Engineer: The target is a predicted pPIWI-associating nuclease group 2 domain-containing protein from Methylobacteriaceae, possibly just one domain of it.

Target sequence: MSNPDAPNPDAAAVLRAVAAAVRDIDVSETEAWDDLDALSSNTHVDAVEVFADEIKLRADGFEGLVNVHCTLNYGNDKDGLTLSETFPGRFEGTLSPEGPIIRRLTVDTSGFYA

Starting minibinder: GPIIEVDEDKNTITLYYPKKHAKPSSEITVAGKTYTLDDLTEKVTIDGVTYYRIEEKLKDDGSDSKYLVKFLEKLSTLDGNVVRYRPALN

Backbone model:
Amino acid sequence: MSNPDAPNPDAAAVLRAVAAAVRDIDVSETEAWDDLDALSSNTHVDAVEVFADEIKLRADGFEGLVNVHCTLNYGNDKDGLTLSETFPGRFEGTLSPEGPIIRRLTVDTSGFYA
Amino acid sequence: GPIIEVDEDKNTITLYYPKKHAKPSSEITVAGKTYTLDDLTEKVTIDGVTYYRIEEKLKDDGSDSKYLVKFLEKLSTLDGNVVRYRPALN
């Protein structure tokens, strides 16, 4: 239990747990995948970068911002090409007794087409 | 956005990568060769948009180039602005 006169270690621990859960998310099982998979013949998510300072906690929920770092593949290794691209994204979820649950992850791929 | 062009007559693949997409961390491979931002030197302007142009010879002259064309044809139906294909001329 944190007390009101000290740094709030419970909030910090929750934020660390949320960031870790988001970092480890399987993007291919999320809403973001529809937009990412459309970008190449074989899109790979290399990393989900979480902006810990931008995580907002609510009563039993959270939301925040990410950068999703991707490798976009077109064709095969020999004669194809790859691009490394980064797309901004958003997540939200709920807190449970067993830890954070990511409910939604979206990305903005509009910049790729511009 | 990026434009990918395969030319069967020249046996080449060409990437037109928009300059505004390029970042210090950008890494591109074309036909097995890797390019970083410092490697991108040839520029062209198409309809007011500046691109880095990277052209490489396709390594396979047979089955692998057919697979590449097949994959690129599939991608062109997703977004006509991403992939272009130039079949061999008669």

Where is the site?

Analyst: It centres on the target strand from Leu81 to Thr86, the preceding loop and Tyr74, with flanking patches around Leu39 and Phe112. Every effect on binding described here is calculated from modelled structures, with nothing measured.

Engineer: What does leucine 58 to phenylalanine do in a binder loop?

Analyst: It scores level with the starting design, which remains the current lead. Either side chain rests against target Asp79, so the ring seems to add little.

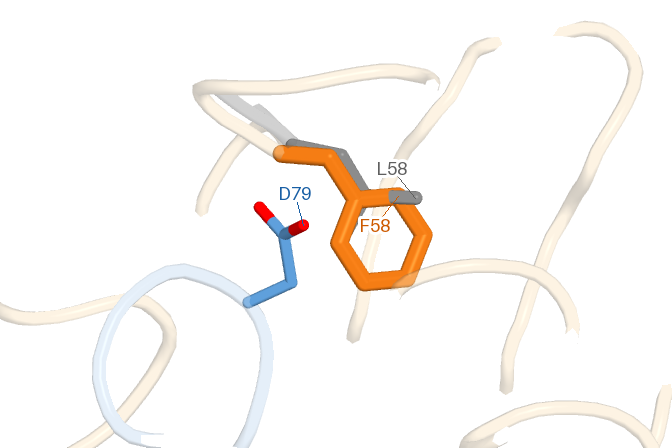
Leucine 58 to phenylalanine beside target Asp79, with the old side chain gray, the new orange and the target blue. In every panel, a dashed line is a polar contact in that particular model; only those that persist from model to model count as bonds in the text.

Engineer: And leucine 15 to glutamate, in the binder's second strand?

Analyst: That mutant is a far poorer predicted binder. Leucine packs against target Leu81 and Leu83; glutamate hardly reaches them, and the pose shifts. A charge probably suits this greasy patch badly.

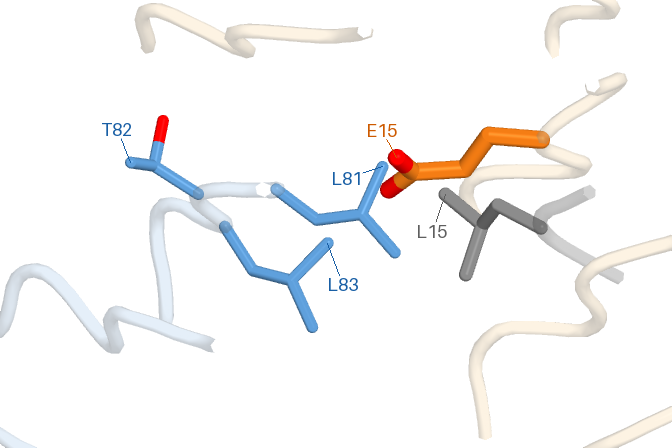
Leucine 15 to glutamate, with target Leu81, Thr82 and Leu83.

Engineer: What about leucine 15 to methionine?

Analyst: It scores below the current lead. Methionine still meets both target leucines, suggesting that leucine's branched shape matters as well as its hydrophobicity.

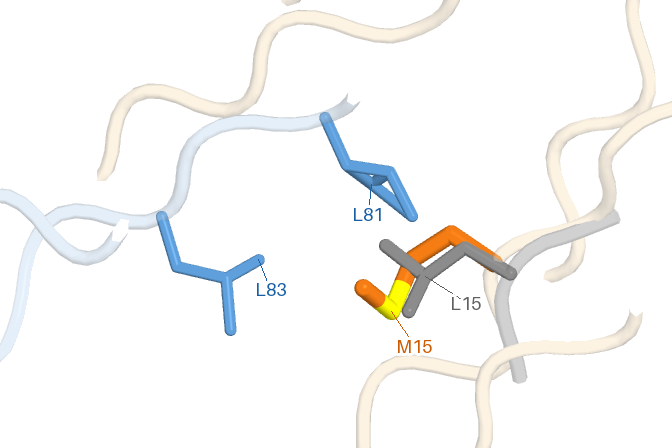
Leucine 15 to methionine, with target Leu81 and Leu83.

Engineer: Valine 30 to phenylalanine, in the third strand?

Analyst: It is predicted to bind worse. The ring presses on target Leu81, which valine only grazes, but the pose moves and binder Ile4 and Leu15 lose target Tyr74 and Leu83, respectively. The bulk may displace them.

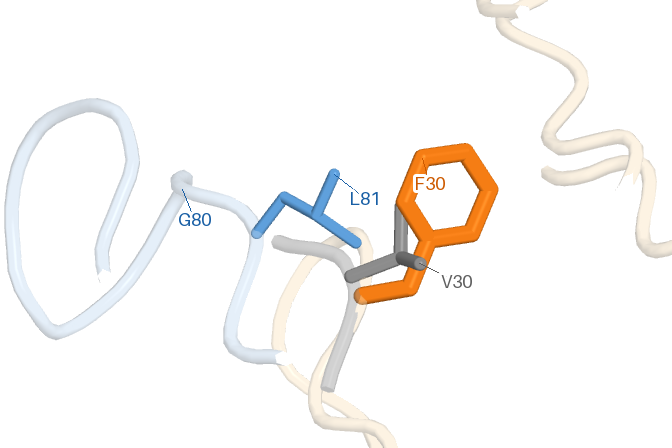
Valine 30 to phenylalanine, with target Gly80 and Leu81.

Engineer: Tyrosine 17 to aspartate, in the second strand?

Analyst: This scores far below the current lead. Tyrosine covers target Leu83 and hydrogen-bonds to target Glu85. Aspartate is short and could repel that glutamate, though the mutant cannot be placed reliably.

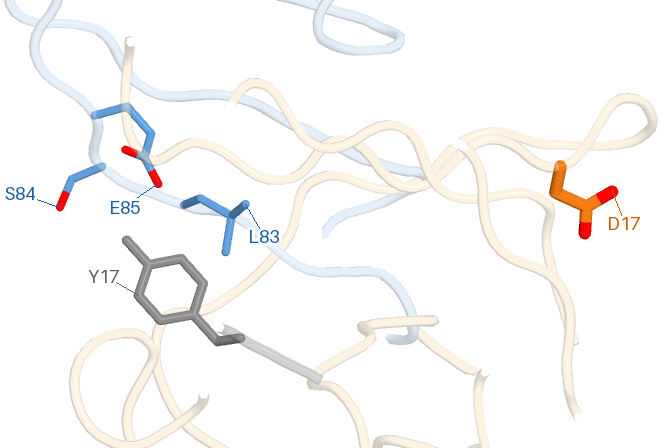
Tyrosine 17 to aspartate, overlaid on the earlier pose, with target Leu83, Ser84 and Glu85.

Engineer: How does the binder's own aspartate 79 to serine fare?

Analyst: Predicted binding is essentially unchanged. This loop residue gives up most of its contact with target Tyr113, which therefore looks dispensable here.

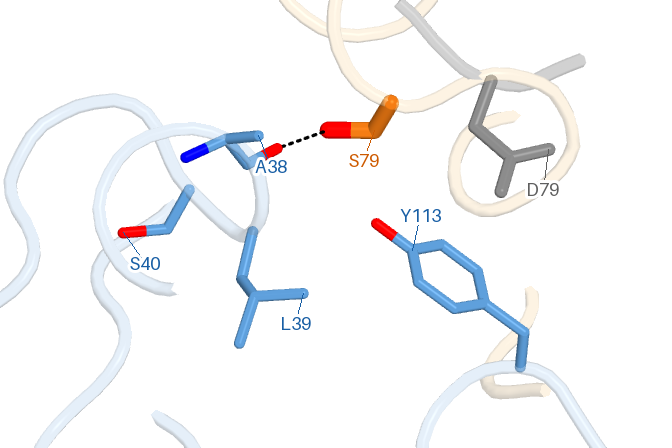
Aspartate 79 to serine, with target Ala38, Leu39, Ser40 and Tyr113.

Engineer: Serine 65 to alanine, in the binder's helix?

Analyst: It scores about the same. Serine only brushes target Asp79 and alanine has no lasting contact, so little seems at stake.

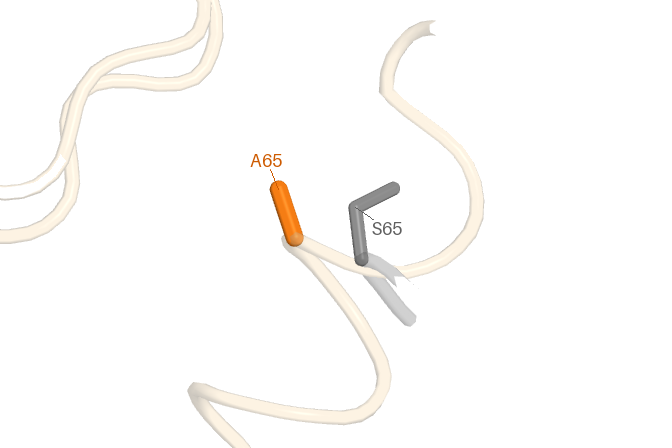
Serine 65 to alanine, with the old binder overlaid on the new pose.

Engineer: Lysine 59 to glutamate, in a loop?

Analyst: The mutant roughly ties with the current lead, still the starting design. Lysine's backbone hydrogen bond to target Asp79 fades to a glancing contact, at no evident cost.

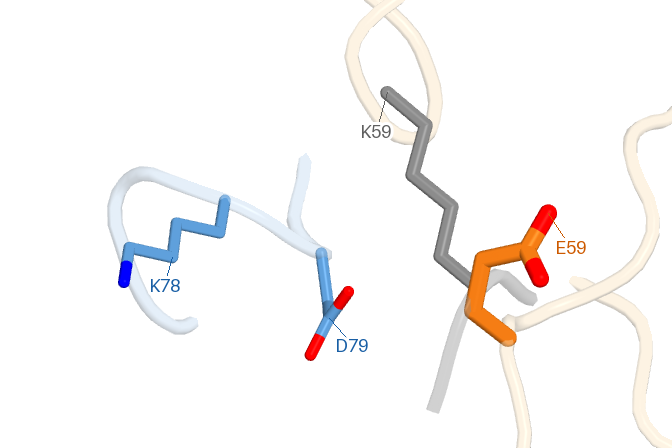
Lysine 59 to glutamate, with target Lys78 and Asp79.

Engineer: Glutamate 27 to lysine, in the third strand?

Analyst: This is a better predicted binder and becomes the current lead. Its backbone bonds to target Ser84 persist. Elsewhere, binder Val30 gains target Leu81 and binder Tyr67 bonds to target Asp79, while a salt bridge to target Lys78 goes. Positive charge may suit this acidic target, but no new contact from the lysine explains the gain.

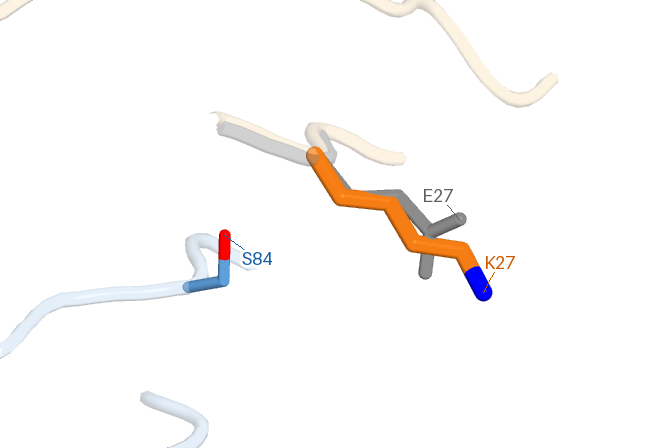
Glutamate 27 to lysine, with target Ser84.

Engineer: Isoleucine 13 to phenylalanine, in the second strand?

Analyst: It is predicted to bind worse. Isoleucine sits against target Leu81, whereas the ring scarcely meets it, and binder Ile4, Leu15 and Val30 each lose packing. The cluster probably cannot accommodate it.

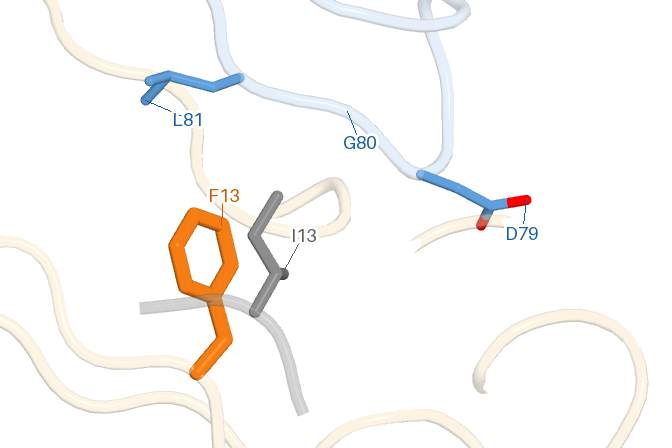
Isoleucine 13 to phenylalanine, with target Asp79, Gly80 and Leu81.

Engineer: What about tyrosine 17 to asparagine?

Analyst: That is a much poorer predicted binder, again without a trustworthy pose. Since neutral asparagine fares like aspartate, the likely problem is losing tyrosine's ring and reach toward target Leu83 and Glu85, more than charge.

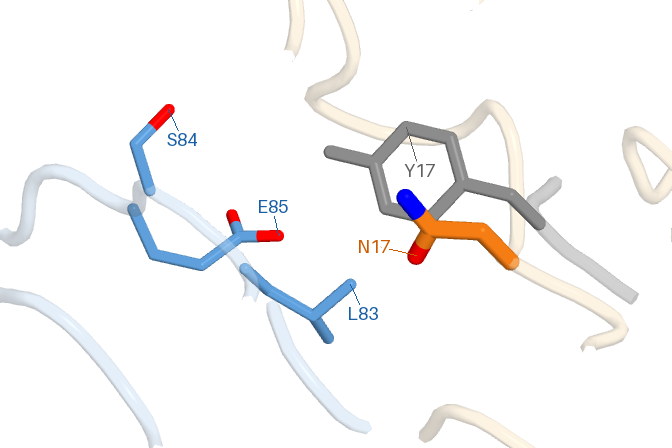
Tyrosine 17 to asparagine, overlaid on the earlier pose, with target Leu83, Ser84 and Glu85.

Engineer: Glycine 1 to methionine, at the binder's N-terminus?

Analyst: It scores above the current lead and is kept. Glycine offers only backbone bonds to target Tyr113 and Ala114; methionine retains the latter and lays its side chain against Tyr113, plausibly anchoring the terminus. Binder Lys74 and Thr77 also gain contacts.

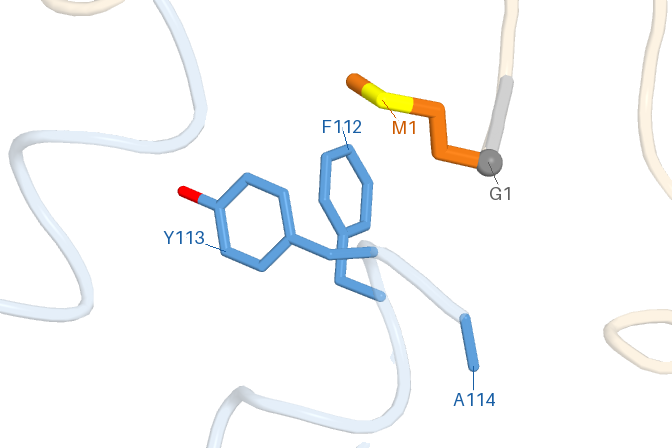
Glycine 1 to methionine, with target Phe112, Tyr113 and Ala114.

Engineer: Phenylalanine 71 to isoleucine, in the helix?

Analyst: The mutant is a poorer predicted binder. The ring spans target Gly75, Asn76, Asp79 and Gly80, while isoleucine reaches only Gly75. A broad, flat face seems to suit this loop, where glycines leave the backbone exposed.

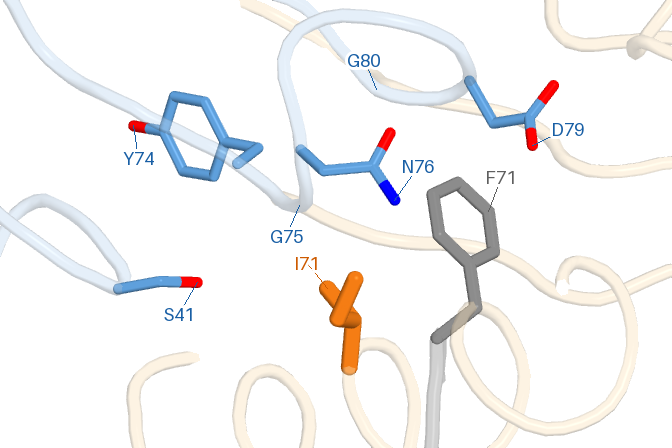
Phenylalanine 71 to isoleucine, with target Gly75, Asn76, Asp79 and Gly80.

Engineer: And lysine 59 to serine?

Analyst: It is predicted to bind better and joins the current lead. Serine keeps lysine's contacts with target Lys78 and Asp79 and adds a side-chain hydrogen bond to Asp79. Binder Asp61 also forms a salt bridge with that Lys78. A short hydrogen-bond donor may supply what glutamate cannot.

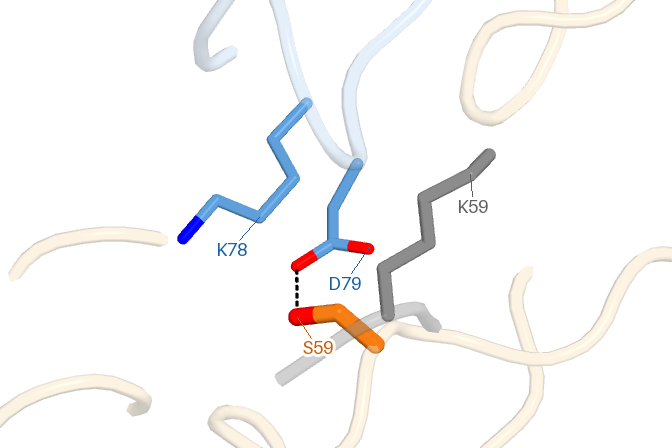
Lysine 59 to serine, with target Lys78 and Asp79.

Engineer: Valine 69 to isoleucine, in the helix?

Analyst: It scores far below the current lead. Neither residue holds a target contact, yet binder Tyr67 loses its bonds to target Asn76 and Asp79, and binder Phe71 loses Asn76. The added bulk may disturb how the helix sits.

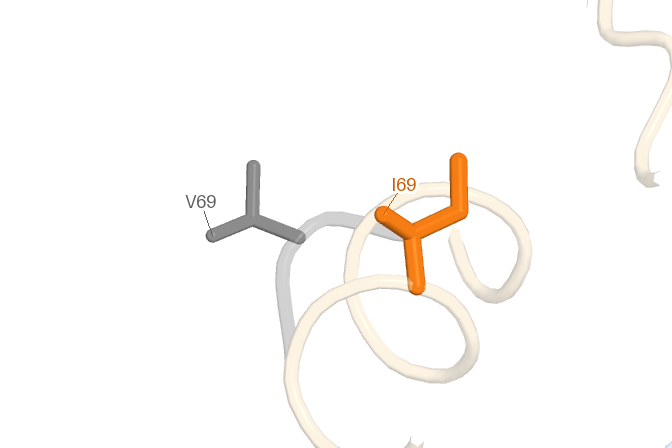
Valine 69 to isoleucine, with the old binder overlaid on the new pose.

Engineer: Valine 82 to proline, in a binder loop?

Analyst: It is predicted to bind far worse. Valine only skims target Tyr74 and Phe112, whereas proline packs against target Leu39, Phe112 and Tyr113. However, binder Tyr67 loses its hydrogen bonds and binder Ala31 its packing on target Asp79. Proline's rigidity may trade those contacts for less useful ones.

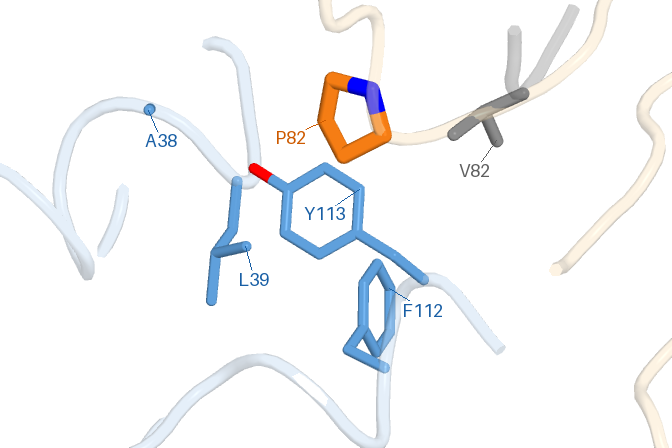
Valine 82 to proline, with the old binder overlaid on the new pose beside target Ala38, Leu39, Phe112 and Tyr113.

Engineer: Which design is best overall?

Analyst: The one combining glutamate 27 to lysine, glycine 1 to methionine and lysine 59 to serine. It is a far better predicted binder than the start, with a confidently modelled interface.

Final sequence: MPIIEVDEDKNTITLYYPKKHAKPSSKITVAGKTYTLDDLTEKVTIDGVTYYRIEEKLSDDGSDSKYLVKFLEKLSTLDGNVVRYRPALN

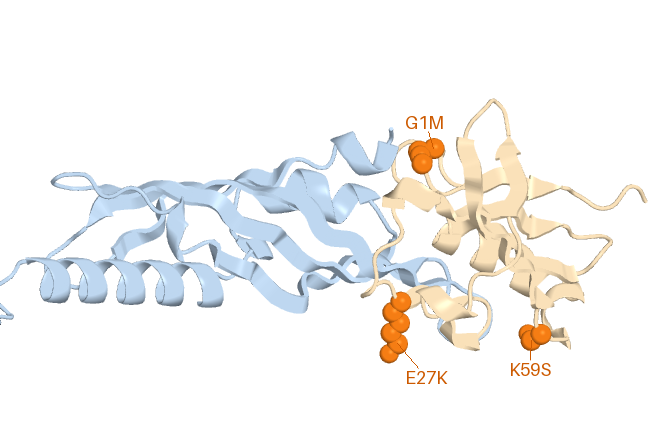
The final complex, with the target pale blue, the binder pale orange and the changed side chains as orange spheres.

Engineer: So what does this target want from a binder?

Analyst: The predictions favor a strand pairing with target Thr82 and Ser84 through binder Thr29 and Lys27. Alongside it, aliphatic binder residues Ile4, Ile13, Leu15 and Val30 gather around target Leu81. Aromatics are preferred at binder position 17, over target Leu83, and position 71, across the target loop. Methionine suits binder position 1, and a small hydrogen-bond donor suits 59.

They argue against charge or methionine at binder position 15, phenylalanine at 13 or 30, and losing the ring at 17 or 71. They also disfavor isoleucine at 69 and proline at 82, both of which come with the loss of binder Tyr67's hydrogen bonds to the target loop.